Engineer: The surface our antibody Fv covers is a loop with neighboring helices and strands on a winged helix DNA-binding protein.

Target: MGQRDETTGFQRDILCVLCGLEDPKGMEIQSELEEYYGSDVLHARVYQNLDSLVERGLVEKGERDSRTNYYRITDAGREAIEDVVAWKRTYTEDLEADPV

Starting Fv: VH: EVQLVESGGGLVQPGGSLRLSCAASGFSIRINVMNWVRQAPGKGLEWVGEIYLSGNTITTHYAESVKGRFTISRDDSKNSLYLQMNSLKTEDTAVYYCARAKRLSLSKPGKTRGMNPWGQGTTVTVSS VL: DIVMTQTPLSLSVTPGQPASISCKSSQSLLDSDGDTYLNWVLQKPGQSPQRLIYEASIRSSGVPDRFSGSGSGTDFTLKISRVEAEDVGVYYCMQNLNLPTFGQGTKLEIK

In silico complex, binder last:
Amino acid sequence: MGQRDETTGFQRDILCVLCGLEDPKGMEIQSELEEYYGSDVLHARVYQNLDSLVERGLVEKGERDSRTNYYRITDAGREAIEDVVAWKRTYTEDLEADPV
Amino acid sequence: EVQLVESGGGLVQPGGSLRLSCAASGFSIRINVMNWVRQAPGKGLEWVGEIYLSGNTITTHYAESVKGRFTISRDDSKNSLYLQMNSLKTEDTAVYYCARAKRLSLSKPGKTRGMNPWGQGTTVTVSS
Amino acid sequence: DIVMTQTPLSLSVTPGQPASISCKSSQSLLDSDGDTYLNWVLQKPGQSPQRLIYEASIRSSGVPDRFSGSGSGTDFTLKISRVEAEDVGVYYCMQNLNLPTFGQGTKLEIK
């Protein structure tokens, strides 16, 4: 509840991406966001927000190999994004009936 | 907890048909590439086919050895994967596994980091 | 189809000793995205397959660090630094650059 209220839209988009990918690198997360937004996303913005999510316990950071890290959503992160998605779905449910 | 459970294997005569099921739990098959892989007795692994959503279109691919005889389908509401096997041959005798492959990009169709996890398998025997 | 060739097809190892398995592909597994689409899969006796290594060198979660993968292009190697009894089974290399294909498998046994 409070985690959902304090996360930014950008951070929630990061959490969504993490739900769909297996142990991505930061650059892979950045690429998914750039594809979705249709515009460049600053490298620093992605890593600053990942670090914030790690500090808050919503994302964990691990060593993929000696030179790169991976990021993985935690159980708390999954719960936070599931709550956000469920809340948004209550307002948007009728849109699924109408795309032609 | 991510889990895949195959069912529907059995004994069938050449020329017969059989439908396999794979029930997934702990993840959504909708956003993954789902695979069928088989293993003939005493032999190695052979990929059978895949199914995934590309945009709003269901995409399937099959190994040449089963093309035209096997059809992969899915039911997202039941989170289940299916393999319809027609015109069965004795060389189709195998343990059949379903396997998940998470996508490298959900916005661009295609590649994965291989298959993980695999189900426990279901045995199909094609014999007179 | 991309042909995957493993050597040796059988390997008998004293516990605590290293093991090495070679895999060669009929074409490069490096894609334009910079990733190499080579995986190693282990099937223990009586069990379903499990992924050990993806992208030639990255260990799956939970795989011990005595397993390492290396190689690029068409030539790949799986190494086990110190073989343990639980490592017995059949090891497959698999490419997923195109429609997936597997090597013949390498059976690892304990002497």

Analyst: These structures and binding effects are model predictions, so experiments might show something different. Numbering is sequential along each chain.

Engineer: What does isoleucine in place of heavy-chain Leu104, in CDR-H3, do?

Analyst: It is predicted to bind about equally well, so the start remains the incumbent. Leucine grazes target Leu21, while isoleucine rests against target Glu28, apparently an even trade.

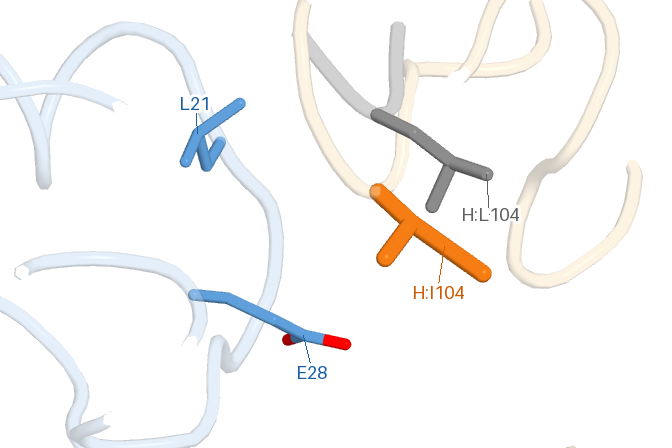
Isoleucine (orange) in place of heavy-chain Leu104 (gray), with target Leu21 and Glu28 (blue). Dashes in these pictures mark polar contacts in a single prediction; the text goes by what most predictions agree on, which may be fewer bonds.

Engineer: And glycine in place of heavy-chain Arg113, in the same loop?

Analyst: The calculation favors it, and it becomes the incumbent. Arginine hydrogen-bonds to the target's Glu22 backbone and forms a salt bridge with Glu28, but sits near the target's like-charged Arg64. Glycine only brushes Glu22, yet other heavy-chain contacts appear: Ile31 meets target Gly20, Leu106 meets target Leu21, and Arg103 bonds backbone to backbone with Glu22. Removing bulk and repulsion may let the loop settle.

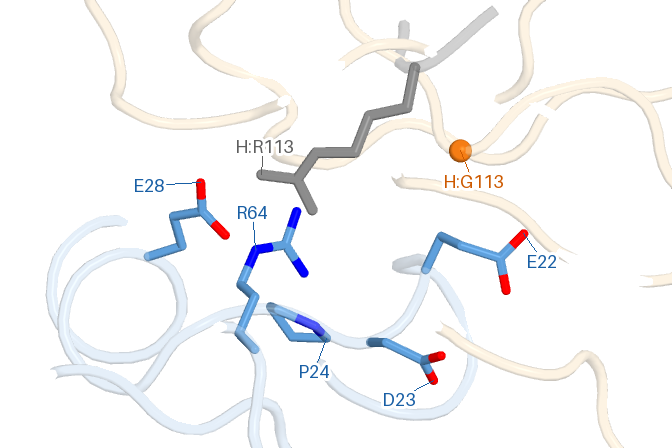
Glycine in place of heavy-chain Arg113, with target Glu22, Glu28 and Arg64.

Engineer: How about histidine in place of heavy-chain Leu106?

Analyst: Predicted binding is about level, so leucine stays. Both hydrogen-bond through their backbone to target Glu32, and histidine trades contact with target Leu21 for Glu35. Heavy-chain Lys102 picks up Leu21, but heavy-chain Ile31, Ser105 and Lys108 lose their respective contacts with target Gly20, Glu32 and Glu28. The changes may offset each other.

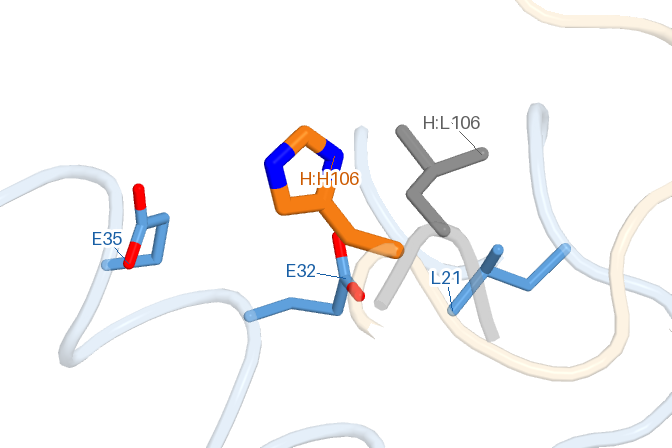
Histidine in place of heavy-chain Leu106, with target Leu21, Glu32 and Glu35.

Engineer: Phenylalanine in place of heavy-chain Gly113?

Analyst: That variant is expected to be a far weaker binder. Glycine lies lightly against target Glu22, whereas phenylalanine yields no reliable bound structure to inspect. I infer that the ring lacks room, and glycine stays.

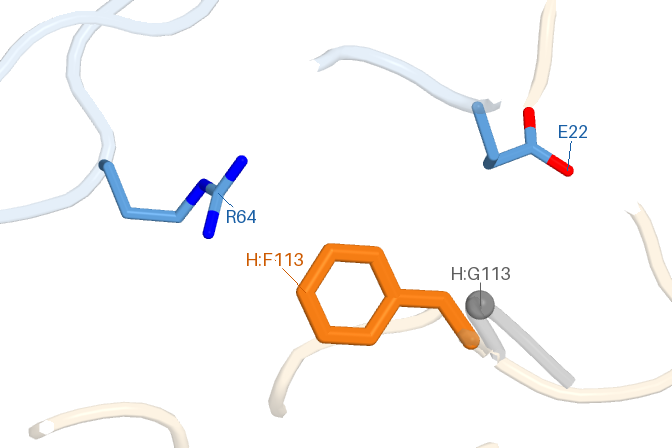
Phenylalanine in place of heavy-chain Gly113, with target Glu22 and Arg64.

Engineer: What about tyrosine in place of light-chain Asp33, in CDR-L1?

Analyst: It is predicted to bind worse, so aspartate remains. A backbone hydrogen bond to target Lys25 gives way to a glancing contact. A small, negative residue probably suits that lysine better than a neutral ring.

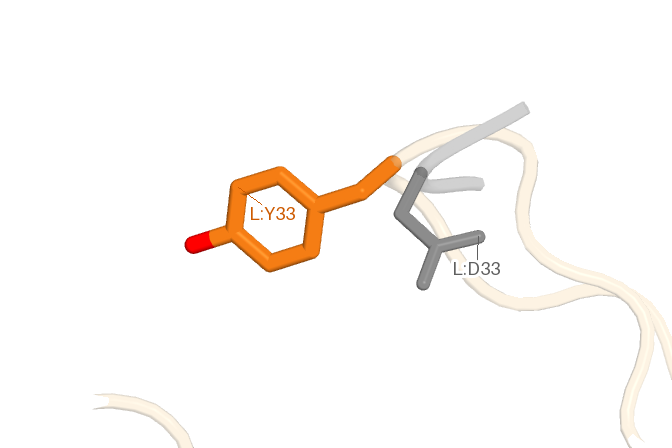
Tyrosine in place of light-chain Asp33, with no target residue near enough to draw.

Engineer: Leucine in place of heavy-chain Ser107, in CDR-H3?

Analyst: This mutation is predicted to stabilize the complex and joins Gly113 in the incumbent. Serine hardly reaches target Glu32, while leucine lies against Ser31 and Glu35 on the target helix. Heavy-chain Lys102 also gains contact with target Gly20. Even polar residues offer carbon atoms for packing, which leucine plausibly exploits.

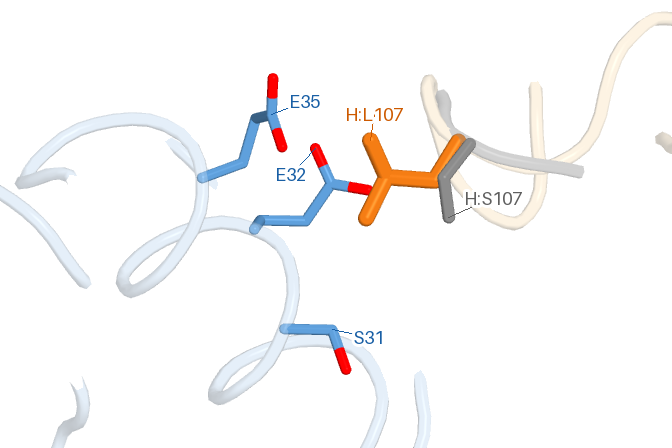
Leucine in place of heavy-chain Ser107, with target Ser31, Glu32 and Glu35.

Engineer: Threonine in place of heavy-chain Lys102, also in CDR-H3?

Analyst: The calculation strongly disfavors it, so lysine stays. Lysine runs along target Gly20, Leu21 and Glu22 and hydrogen-bonds to the Cys19 backbone, despite the target's positive Arg78 nearby. With threonine, the Fv cannot be placed confidently. That side chain may be too short to do the same job.

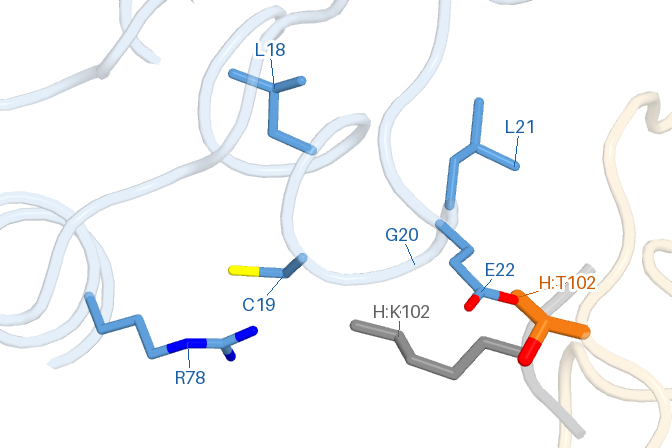
Threonine in place of heavy-chain Lys102, with target Leu18 through Glu22 and Arg78.

Engineer: How does isoleucine in place of heavy-chain Leu104 fare on this incumbent?

Analyst: It is expected to bind much the same and is not kept. Either isomer skims target Leu21, Glu22, Pro24 and Glu28, and only a faint contact with target Arg64 disappears.

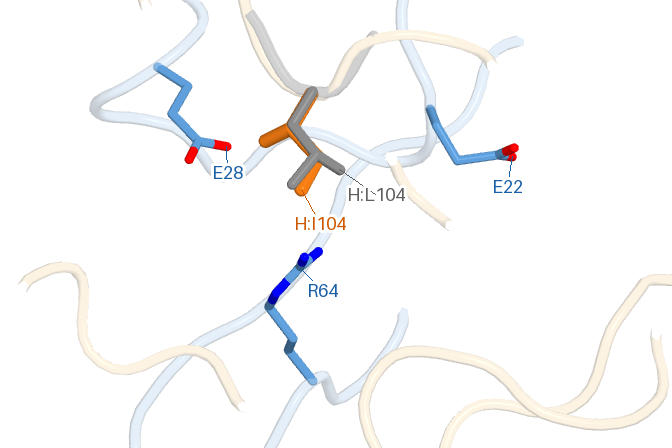
Isoleucine in place of heavy-chain Leu104, with target Glu22, Glu28 and Arg64.

Engineer: Asparagine in place of light-chain Tyr54, in the framework?

Analyst: This variant is predicted to bind better and becomes the incumbent. Tyrosine presses against target Glu22 and Asp23 and hydrogen-bonds to the latter, while asparagine merely grazes Glu22. Contacts are lost, so they don't explain the gain.

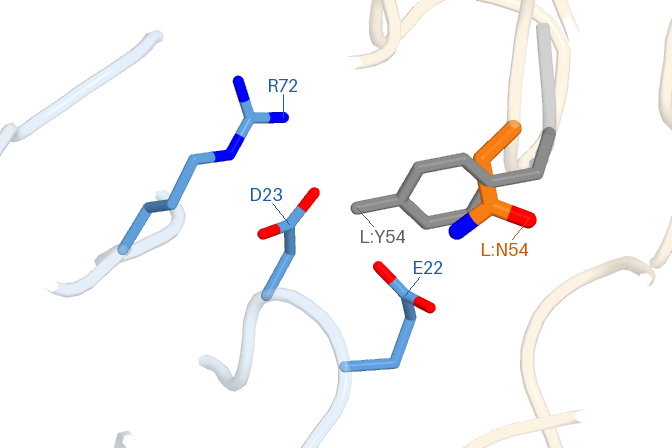
Asparagine in place of light-chain Tyr54, with target Glu22, Asp23 and Arg72.

Engineer: With that asparagine present, what about isoleucine in place of heavy-chain Leu104?

Analyst: The calculation again has no real preference, and leucine stays. Both sit loosely beside target Leu21, Glu22, Pro24 and Glu28, perhaps too loosely for their branching to matter.

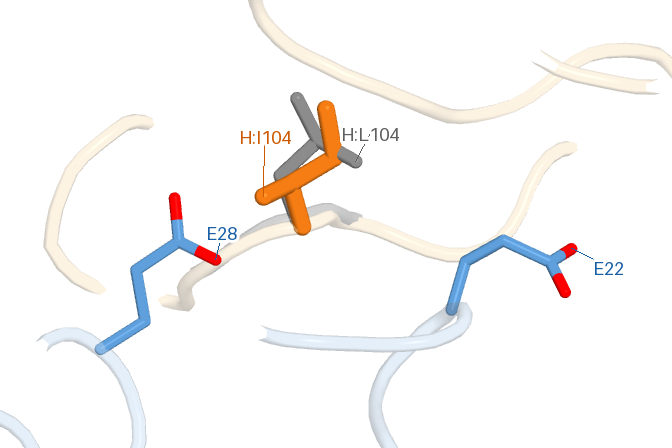
Isoleucine in place of heavy-chain Leu104, with target Glu22 and Glu28.

Engineer: Isoleucine in place of heavy-chain Lys102?

Analyst: It is predicted to destabilize the complex greatly and is dropped. Isoleucine keeps the packing against target Leu21 and Glu22 and removes the like charge near target Arg78, but loses the hydrogen bond to the target's Cys19 backbone. That bond seems to outweigh the repulsion.

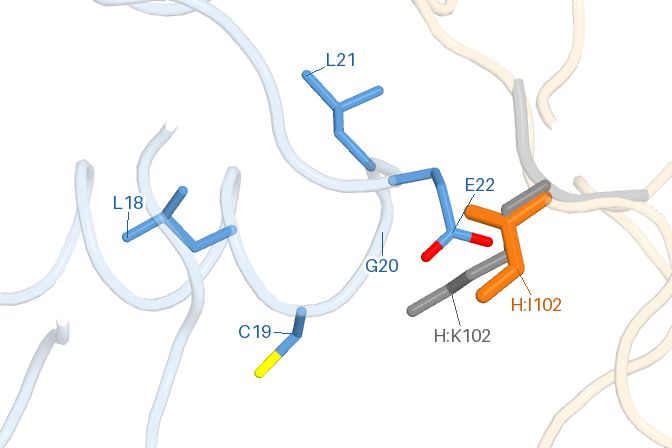
Isoleucine in place of heavy-chain Lys102, with target Leu18 through Glu22.

Engineer: And arginine in place of heavy-chain Lys102?

Analyst: It is expected to be a weaker binder, though the drop is smaller than with threonine or isoleucine. Arginine bonds to the backbones of target Cys19 and Leu21 and still meets Glu22, but loses the packing against Leu21 and remains near target Arg78. A long hydrogen-bond donor appears useful, with the slimmer lysine probably fitting best. The incumbent stands.

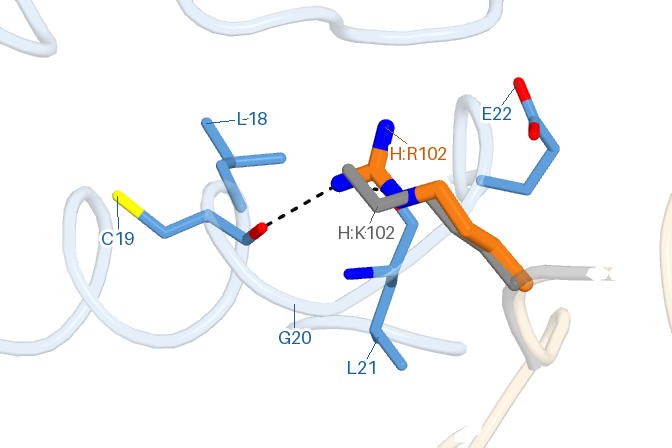
Arginine in place of heavy-chain Lys102, with target Leu18 through Glu22.

Engineer: What does arginine in place of heavy-chain Gly113 do now?

Analyst: It is predicted to bind far worse, so glycine stays. Arginine regains its hydrogen bond to the target's Glu22 backbone and its salt bridge with Glu28, and light-chain Asn54 gains a hydrogen bond to target Asp23. But positive charge returns beside target Arg64. Since neutral phenylalanine also fares badly, bulk or lost backbone flexibility may matter beyond charge.

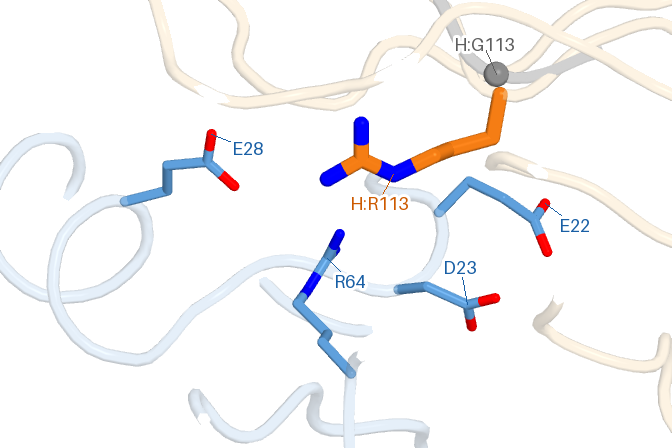
Arginine in place of heavy-chain Gly113, with target Glu22, Asp23, Glu28 and Arg64.

Engineer: Phenylalanine in place of heavy-chain Leu106?

Analyst: Predicted stability is essentially unchanged, and leucine remains. The variant keeps the backbone hydrogen bond to target Glu32 and the contact with target Leu21. Its ring also reaches target Gly20, but heavy-chain Lys102 loses its packing against Leu21, possibly cancelling any benefit.

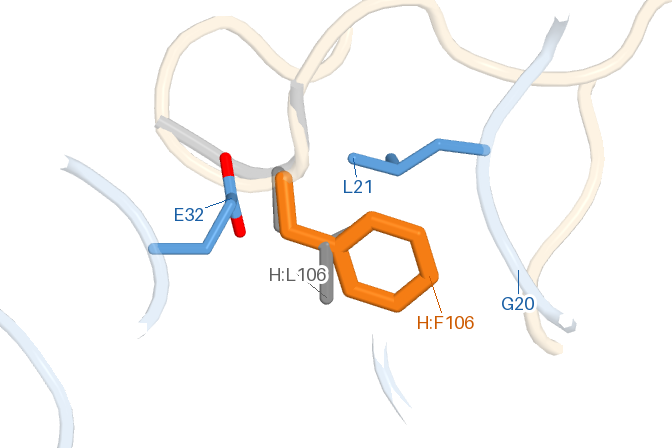
Phenylalanine in place of heavy-chain Leu106, with target Gly20, Leu21 and Glu32.

Engineer: Tyrosine in place of light-chain Ser61, in CDR-L2?

Analyst: It is neither favored nor disfavored by the calculation, so serine stays. A hydrogen bond to target Arg72 gives way to one with target Asp75, apparently of similar worth.

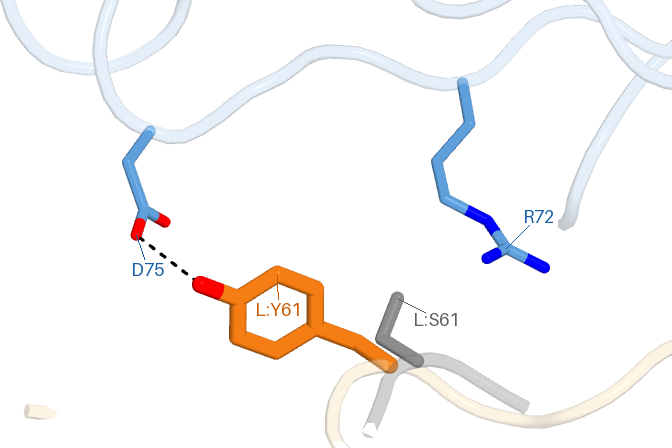
Tyrosine in place of light-chain Ser61, with target Arg72 and Asp75.

Engineer: Which variant ranks highest overall?

Analyst: The one carrying heavy-chain Gly113 and Leu107 with light-chain Asn54. It is predicted to bind far better than the start, with moderate confidence in the modelled interface.

Its sequence: VH: EVQLVESGGGLVQPGGSLRLSCAASGFSIRINVMNWVRQAPGKGLEWVGEIYLSGNTITTHYAESVKGRFTISRDDSKNSLYLQMNSLKTEDTAVYYCARAKRLSLLKPGKTGGMNPWGQGTTVTVSS VL: DIVMTQTPLSLSVTPGQPASISCKSSQSLLDSDGDTYLNWVLQKPGQSPQRLINEASIRSSGVPDRFSGSGSGTDFTLKISRVEAEDVGVYYCMQNLNLPTFGQGTKLEIK

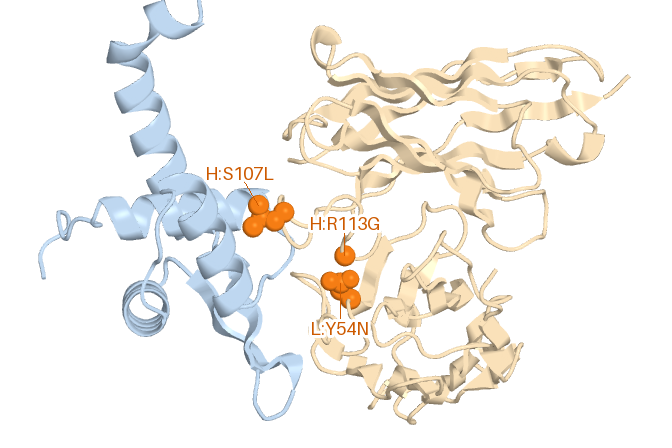
The final complex, with the target pale blue, the binder pale orange and side chains that differ from the start as orange spheres.

Engineer: So what does this target want from a binder?

Analyst: In CDR-H3, the predictions favor lysine at heavy-chain 102 to reach the target's Cys19 backbone, glycine at 113, and leucine's nonpolar bulk at 107 against the helix. Heavy-chain Ser105 and the Leu106 backbone bond to target Glu32, and heavy-chain Lys108 pairs with target Glu28.

On the light chain, they favor aspartate at 33 beside target Lys25, and asparagine over tyrosine at 54. Modelled salt bridges, untested by mutation, link light-chain Asp35 to target Lys25 and Arg64, light-chain Arg51 to target Glu22, and light-chain Glu55 to target Arg64.

Heavy-chain 104 and 106 and light-chain 61 tolerate the substitutions tried. The predictions argue against replacing heavy-chain Lys102, putting tyrosine at light-chain 33, or placing a large side chain at heavy-chain 113, even one that offers a salt bridge.